# Reading a nanobody interface with adenosylcobinamide kinase

The starting design is a 123-residue nanobody modelled against adenosylcobinamide kinase/adenosylcobinamide-phosphate guanylyltransferase from Bacillales. Its CDR1 and CDR2 loops lie against strands near the target's C-terminus, while CDR3 spreads across strands, loops and a helix.

Target sequence: MHIFFGGAHNGKREYVKRLLGEKEAEWIEAGGLEKLPHPRRGTVVLAGMESYLSKNHSVEEEAVSDVMRFVDAADRDSLVLIITDIGRGIVPVDAHERWLRDTCGRLNQRLFKKAGRITRIWYGLAEEIR

Starting nanobody: ELQLVESGGGLVQAGGSLTVSCAASGFTDSISAMGWSRQAPGKERELVAAILRRGRLYYADTVKGRFTISRDNAKNTLYLQMNSLKPEDTAMYYCAADLLYVIGGAYHTDDYWGQGTQVTVSG

Modelled complex:
């Protein structure tokens, strides 16, 4: 499993598209979905988990389990995750935004532990950190 | 919190040279990358040069061979030496820094920018 992460608008999706080039991949933009599909065999790219969780969950344990079922069903050697760090900083005033930040934090702990490779994207520049 | 303060901008004649600086202070231990971006009036902001955490360098094609980025780690200061300046280099120059740190086994990133320093190339 390879994670590409960074802040919003750092060019993560564009970088992964260039990296994969003409390679066949299933691209899943989760933010527009009400449930995650069963991943196809081969290369799968999952992005927009933060928006997906915000829209579809209100209980941390269920949110984490939902994404982890997808991850465990995929071909781990060819699974690509695009993670937006919604970050350190001022604690959000809105209760749902606080929940989302905490939930994404816990999910990311699980995902980073499983990742074989981790690449940071900053201004379109990539740096492998694992 | 991290603070970035640019200095050294000014007016210079075409063909001339100028060095801009960016002093980083505060929470500097997690800085993983630093760079310079620029924005000319009516144009989009452009990443000009950067240094990544292992010393890898980036230069935009428009400045390669003319600009040199460097960092003094002891002073937490980033430099951009600009040679053979052209009127097209006229812009507000912003220092940027990326912080990279780990909490509970998860990576986190924060981006910081300075207020900018104006570089004006005449002629």
């Amino acid at each position: 499993m390879h994670i590409f992460f960074g802040g919003a608008h750092n060019g993560k999706r564009e970088y992964v598209k260039r990296l994969l080039g003409e390679k066949e991949a299933e691209w899943i933009e989760a933010g527009g979905l009400e449930k995650l599909p069963h991943p196809r065999r081969g290369t799968v790219v999952l992005a927009g988990m933060e928006s997906y969780l915000s829209k579809n969950h209100s209980v941390e344990e269920e949110a984490v389990s939902d994404v982890m079922r997808f991850v465990d069903a995929a071909d781990r050697d060819s699974l690509v995750l695009i993670i937006t760090d919604i970050g350190r900083g001022i604690v959000p005033v809105d209760a749902h935004e606080r929940w989302l930040r905490d939930t994404c934090g816990r999910l990311n702990q699980r995902l980073f532990k499983k990742a074989g490779r981790i690449t940071r994207i900053w201004y379109g520049l990539a740096e492998e950190i694992r | 919190e991290l603070q970035l303060v640019e200095s050294g901008g000014g007016l210079v004649q075409a063909g001339g040279s100028l060095t801009v600086s960016c002093a980083a202070s505060g929470f500097t231990d997690s800085i993983s990358a630093m760079g310079w971006s620029r924005q000319a009036p009516g144009k989009e902001r452009e990443l000009v040069a950067a240094i990544l955490r292992r010393g890898r360098l980036y230069y935009a094609d428009t400045v390669k061979g003319r600009f040199t980025i460097s960092r003094d780690n002891a002073k937490n200061t980033l430099y951009l030496q600009m040679n053979s300046l052209k009127p097209e280099d006229t812009a507000m120059y912003y220092c940027a820094a990326d912080l990279l740190y780990v909490i509970g086994g998860a990576y986190h990133t924060d981006d910081y920018w300075g207020q900018g320093t104006q570089v004006t190339v005449s002629g």

Numbering is sequential along each chain and follows no antibody scheme. The binder's Leu100 and Tyr107 rest on the target's Phe5 and Ile129, and its Ala33, Ala96 and Asp98 gather around target Trp122. Binder Ser32 and Asp98 make polar contacts with target Arg120, as binder His108 and Thr109 do with target Asp85.

All structures and effects here come from comparing computed interfaces, and none is measured. Each round makes one replacement in the binder and compares it with the reference, the best design so far.

## Along the target's last strands and neighbouring helix

Problem 1. Estimate whether Asp111 to Leu, in CDR3, improves, impairs or maintains binding.

Solution. It likely maintains predicted binding, and the reference stays. Aspartate hydrogen-bonds to the target's Asn10 and Trp122, whereas leucine lies against target Trp122 and Tyr123. Nonpolar contact with these rings may repay the lost bonds.

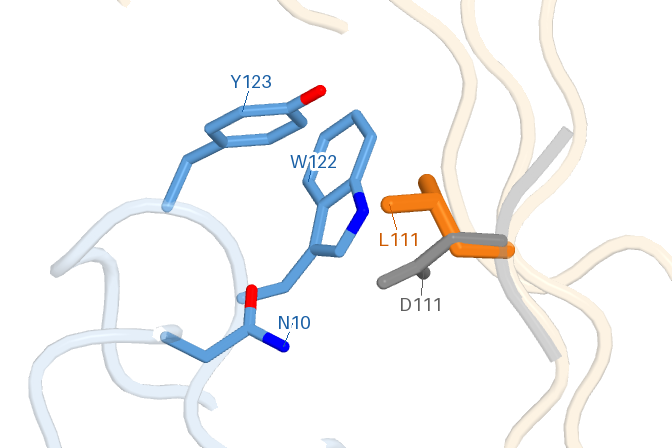
Binder Asp111 to Leu, with the old side chain gray, the new one orange, and target Asn10, Trp122 and Tyr123 blue. The close-ups each come from a single predicted structure, whose polar contacts are dashed; only those that persist from model to model count as bonds in the text.

Problem 2. Is there any binding benefit from Arg53 to Lys, in CDR2?

Solution. No benefit and no harm are predicted, so arginine stays. It lies along target Glu127 and makes a backbone hydrogen bond there, while lysine only grazes that residue. A new bond from binder Arg54 to the backbone of target Glu128 may compensate.

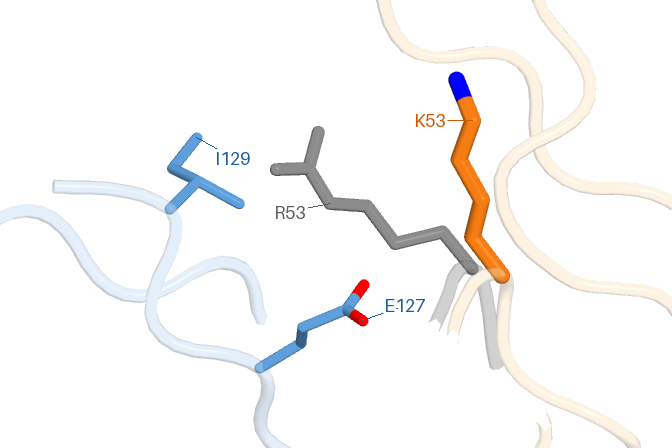
Binder Arg53 to Lys, with target Glu127 and Ile129.

Problem 3. Does Ala106 to Tyr, in CDR3, reduce binding to the target?

Solution. Yes, it reduces predicted binding. Alanine sits against Asn108, Gln109 and Phe112 on the target's helix. Tyrosine keeps these neighbours and adds target Gly105, but binder His108 loses its hold on target Asp85. The larger ring may push the loop out of place.

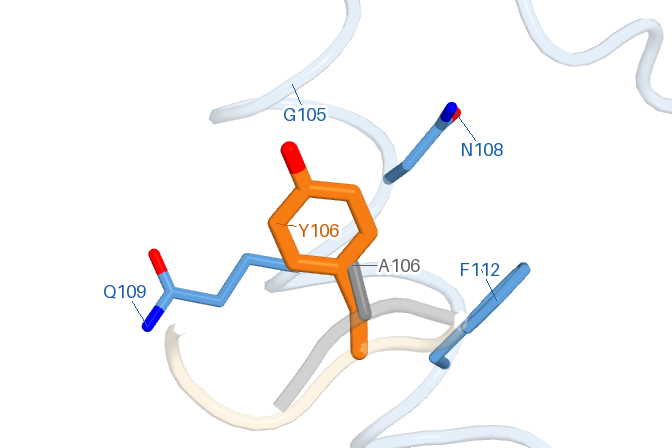
Binder Ala106 to Tyr, with target Gly105, Asn108, Gln109 and Phe112.

Problem 4. Would you expect Leu100 to Arg, in CDR3, to improve, impair or maintain binding?

Solution. It is predicted to impair binding severely. Leucine covers the target's nonpolar Phe5 and Ile129. The arginine variant cannot be placed reliably on the target, so its contacts are unknown, though a charge plausibly suits this oily patch poorly.

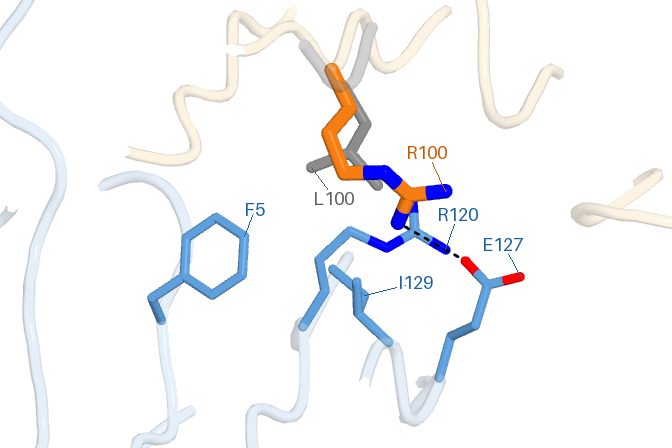
Binder Leu100 to Arg, with target Phe5, Arg120, Glu127 and Ile129.

Problem 5. Does binding gain anything from Arg56 to Ile, in CDR2?

Solution. Modelled binding neither gains nor suffers, and the reference stays. Arginine hydrogen-bonds to the backbone of target Ala126, while isoleucine finds no lasting partner. That bond apparently contributes little.

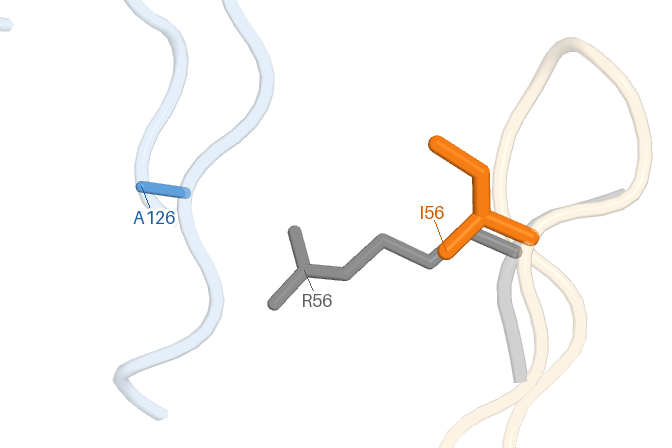
Binder Arg56 to Ile, with target Ala126.

## Within CDR3

Problem 6. Does Val102 to Gln reduce binding?

Solution. No, it increases predicted binding, and this variant becomes the reference. Valine has no consistent contact with the target, and glutamine merely brushes target Arg130. A polar side chain may suit the spot better, but the contacts do not explain the gain.

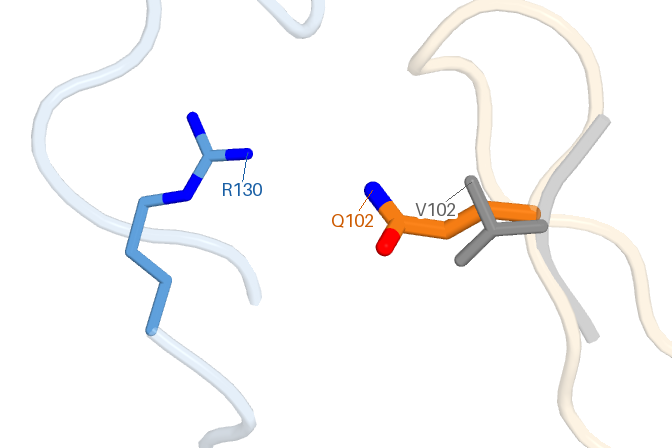
Binder Val102 to Gln, with target Arg130.

Problem 7. Judge whether Asp98 to Trp improves, impairs or maintains binding.

Solution. It is expected to maintain binding and is not carried forward. The salt bridge to target Arg120 disappears, while the new ring meets target Trp122 and Tyr123. Among other shifts, binder Leu99 and Thr109 pick up contact with that arginine, and binder Asp111 moves its hydrogen bond from target Trp122 to Tyr123. Gains and losses seem to cancel.

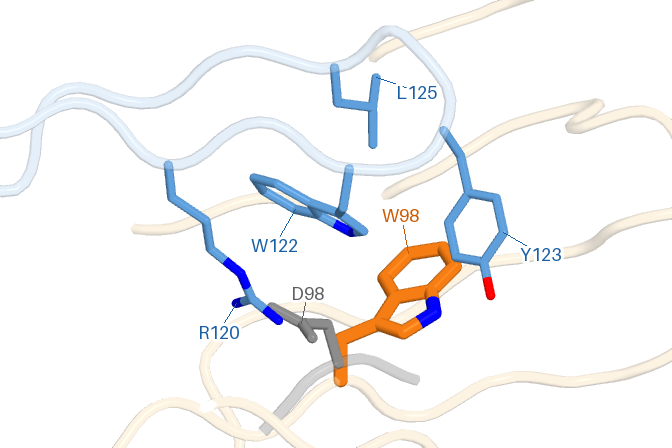
Binder Asp98 to Trp, with target Arg120, Trp122, Tyr123 and Leu125.

Problem 8. Any binding benefit from Gly105 to Asp?

Solution. Yes, a predicted benefit, and Asp105 joins Gln102 in the reference. Glycine only skims target Phe112. Aspartate makes a backbone hydrogen bond with target Gln109 and lies against target Lys113, while binder Ile103 gains its own backbone bond to that glutamine. A less flexible residue, opposite in charge to the lysine, may settle the loop against the helix.

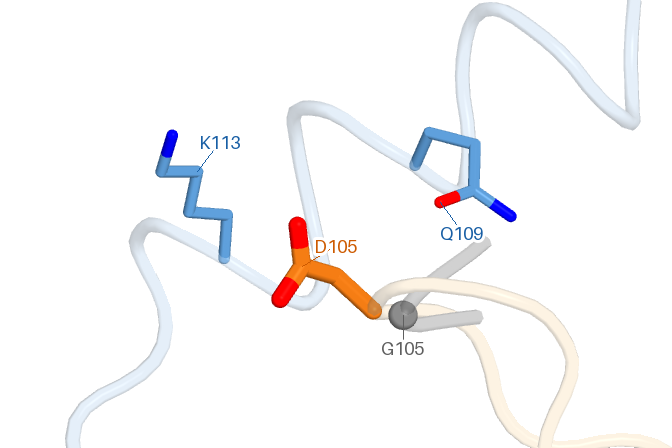
Binder Gly105 to Asp, with target Gln109 and Lys113.

## Around the target's Arg120 and Glu127

Problem 9. Does Ser32 to Tyr, in CDR1, weaken binding?

Solution. Yes, computed binding is weaker. Serine hydrogen-bonds to target Arg120. Tyrosine instead spreads over the target's Arg120, Glu127 and Ile129 and bonds to the glutamate. Meanwhile, binder Leu52 leaves target Trp122 and Leu125, and binder Arg53 loses its backbone bond to target Glu127. The ring seems to win its contacts at the expense of CDR2.

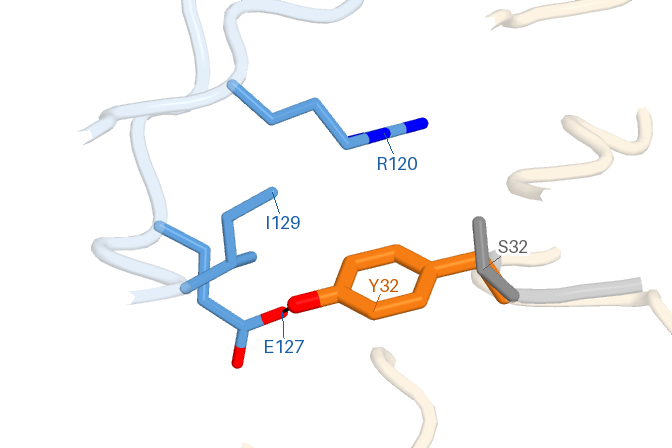
Binder Ser32 to Tyr, with target Arg120, Glu127 and Ile129.

Problem 10. Estimate whether Thr109 to Lys, in CDR3, improves, impairs or maintains binding.

Solution. It greatly impairs predicted binding. Lysine keeps threonine's contact with target Phe5 and its backbone bond to target Asp85, and also reaches target Gly6 and Arg120. However, the binder's His108, Asp111 and Trp113 lose hydrogen bonds to the target's Asp85, Asn10 and Tyr123, respectively. A long, positive side chain beside an arginine may unsettle this whole stretch.

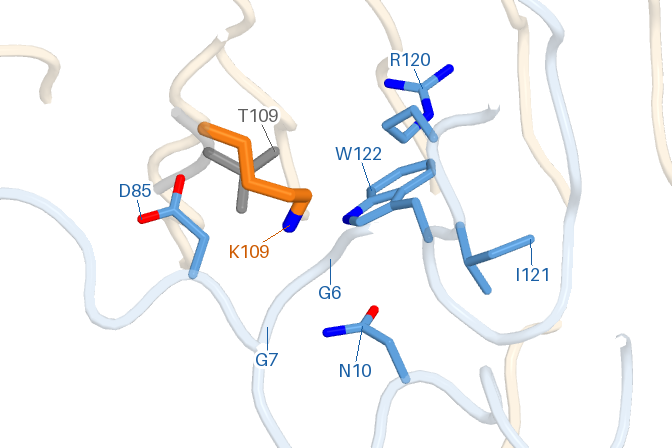
Binder Thr109 to Lys, with target residues including Gly6, Asn10, Asp85 and Arg120.

Problem 11. Is there any binding benefit from Leu52 to Asp, in CDR2?

Solution. None. It is a predicted liability. In the reference, leucine rests on target Trp122 and Leu125. Aspartate gives that up and brings a negative charge near target Glu127, with which binder Arg53 loses contact. Repulsion and lost nonpolar packing probably outweigh new CDR3 bonds to target Arg88.

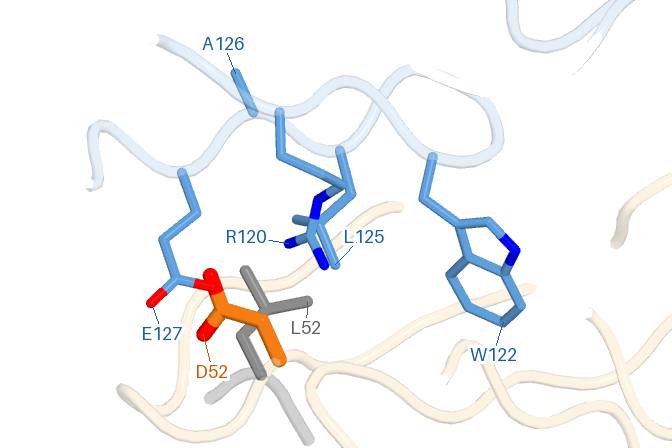
Binder Leu52 to Asp, with target residues including Trp122, Leu125 and Glu127.

Problem 12. Does Ser32 to Asp, in CDR1, reduce binding?

Solution. No, predicted binding holds, and the reference keeps serine. The hydrogen bond to target Arg120 becomes a salt bridge, but the new charge also sits near target Glu127. Attraction and repulsion may balance.

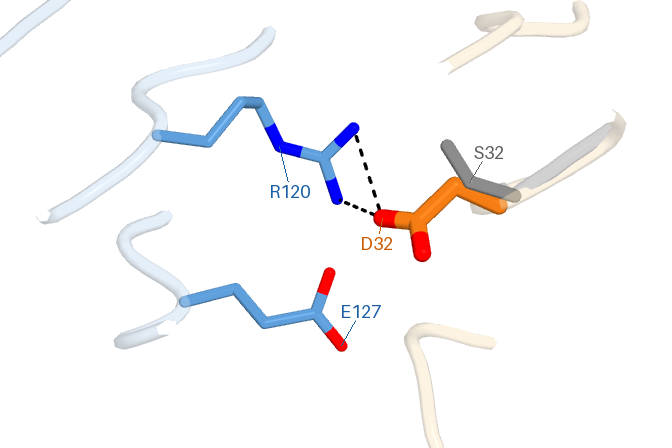
Binder Ser32 to Asp, with target Arg120 and Glu127.

Problem 13. Will Leu100 to Tyr, in CDR3, improve, impair or maintain binding?

Solution. It is expected to impair binding. Tyrosine keeps leucine's contact with target Ile129 but trades target Phe5 for Arg120. Binder Leu52 also slips off target Trp122, and binder Arg53 loses its backbone bond to target Glu127. The long, flat ring apparently fits less well than branched leucine.

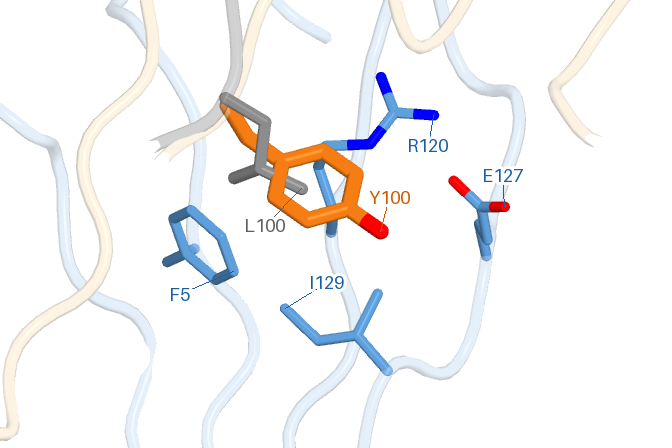
Binder Leu100 to Tyr, with target Phe5, Arg120, Glu127 and Ile129.

## The surfaces around the target's Trp122 and Phe5

Problem 14. Does Ala50 to Lys, in CDR2, bring any binding benefit?

Solution. None, and the predicted loss is large. Alanine sits just within reach of target Trp122 and Leu125. Lysine presses on both but carries its positive charge close to target Arg120. Binder Leu52 loses its packing and binder Arg53 its backbone bond, which suggests crowding as well as repulsion.

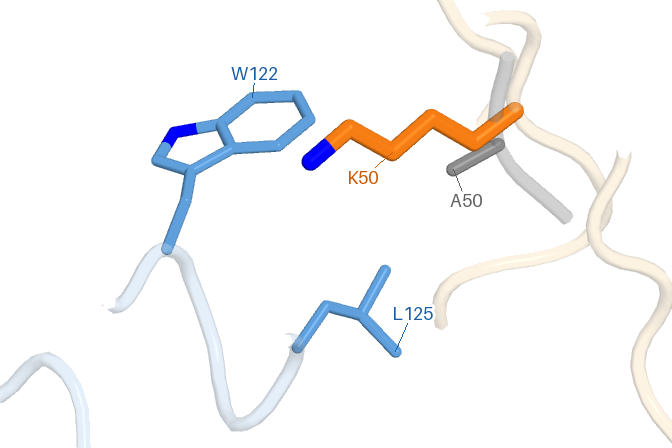
Binder Ala50 to Lys, with target Trp122 and Leu125.

Problem 15. Does Ala33 to Trp, in CDR1, reduce binding to the target?

Solution. Yes, modelled binding drops sharply. Alanine tucks against target Trp122. Tryptophan also reaches the target's Arg120, Leu125, Ala126 and Glu127, hydrogen-bonding to the last. Yet binder Leu52 leaves target Trp122, and binder Arg56 and Asp111 lose their bonds to target Ala126 and Asn10. There is probably too little room for the ring.

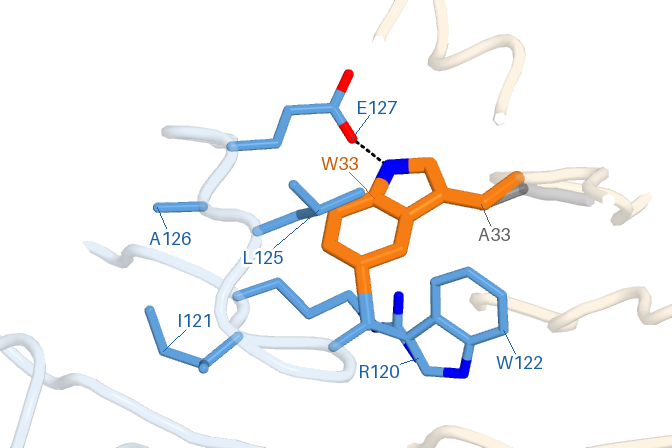
Binder Ala33 to Trp, with target residues including Arg120, Trp122, Leu125 and Glu127.

Problem 16. Decide whether His108 to Asn, in CDR3, improves, impairs or maintains binding.

Solution. It impairs computed binding. Histidine hydrogen-bonds to target Asp85 and lies against both that residue and target Arg88. Asparagine makes only glancing contact with target Phe5 and Asp85. It seems too small to do both jobs, even though binder Thr109 adds a bond to the aspartate.

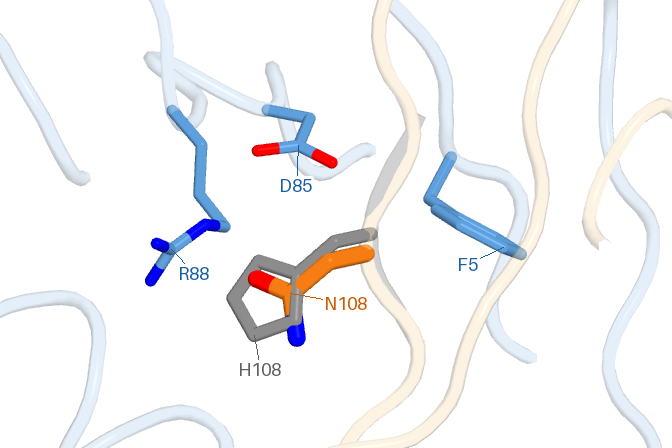
Binder His108 to Asn, with target Phe5, Asp85 and Arg88.

Problem 17. Any binding benefit from Leu100 to Ser, in CDR3?

Solution. None. The prediction makes it a liability. Leucine's packing against target Phe5 and Ile129 gives way to faint contact with target Phe5 and Arg120. Small, polar serine probably leaves the nonpolar patch uncovered.

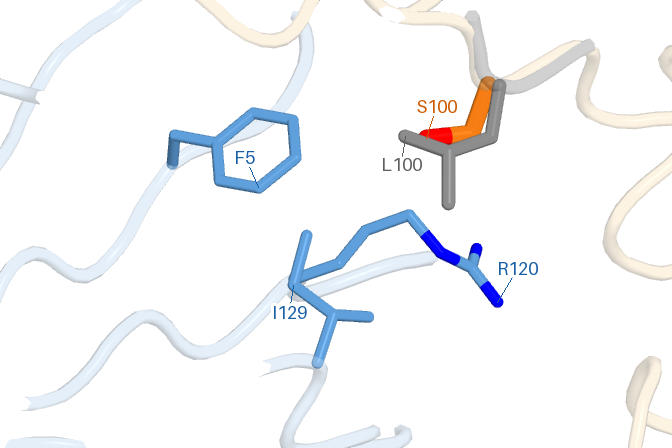
Binder Leu100 to Ser, with target Phe5, Arg120 and Ile129.

Problem 18. Does Asp98 to Ala, in CDR3, reduce binding?

Solution. No, it increases predicted binding, and the replacement enters the reference. Alanine gives up the salt bridge to target Arg120 but stays against target Trp122. Binder Thr109 now meets that arginine, and binder Leu47 and Ala96 take over from binder Trp113 in packing against target Tyr123, although binder Asp111 loses its bond to target Trp122. Burying aspartate may cost more than its salt bridge returns. Tryptophan removes the charge too, but its bulk may offset that advantage.

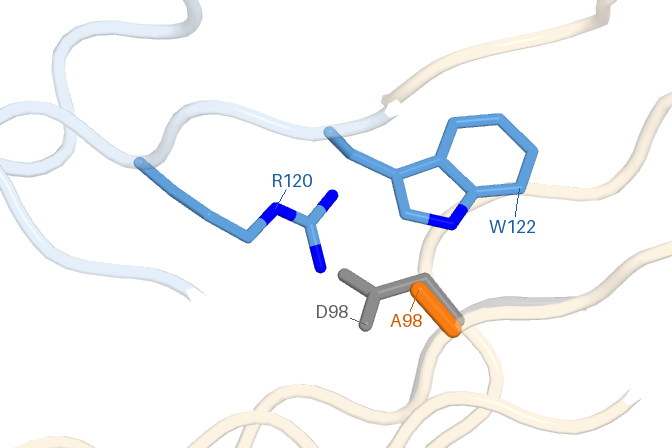
Binder Asp98 to Ala, with target Arg120 and Trp122.

## The whole interface

The best design combines Val102 to Gln, Gly105 to Asp and Asp98 to Ala. Its interface is modelled with confidence, and its predicted binding is far better than that of the starting design.

Final nanobody: ELQLVESGGGLVQAGGSLTVSCAASGFTDSISAMGWSRQAPGKERELVAAILRRGRLYYADTVKGRFTISRDNAKNTLYLQMNSLKPEDTAMYYCAAALLYQIGDAYHTDDYWGQGTQVTVSG

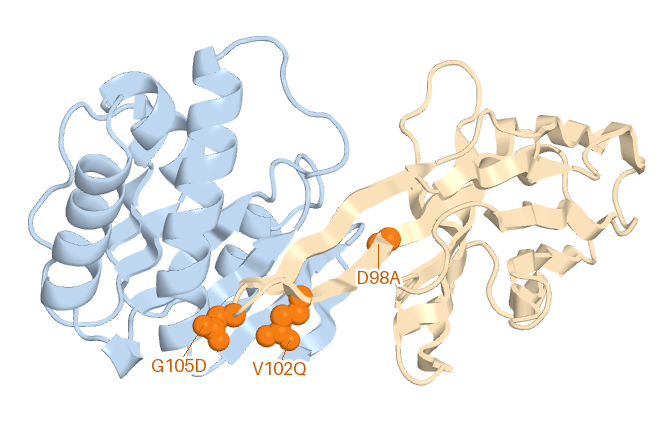
The final complex, with the target pale blue, the binder pale orange and the side chains that differ from the start as orange spheres.

So what does this target want from a binder? The predictions favor well-fitted nonpolar side chains on its strands: binder Leu100 over target Phe5 and Ile129, and binder Leu52 over target Trp122 and Leu125. Beside target Trp122, they favor small alanines at binder positions 33, 50 and 98. Near target Asp85, they prefer the hydrogen bonding and packing of binder His108 and Thr109.

Against the helix, they favor aspartate at binder position 105 and alanine at 106. Glutamine is preferred to valine at binder position 102, for unclear reasons. Binder positions 53, 56 and 111 tolerate the replacements tried, and position 32 accepts a short polar side chain, either serine or aspartate.

The predictions disfavor large rings at binder positions 32, 33, 100 and 106, positive charge near target Arg120, and negative charge near target Glu127 without a compensating partner. Above all, they favor side chains that leave their neighbours in place, since a larger residue can touch more of the target and still lower predicted binding.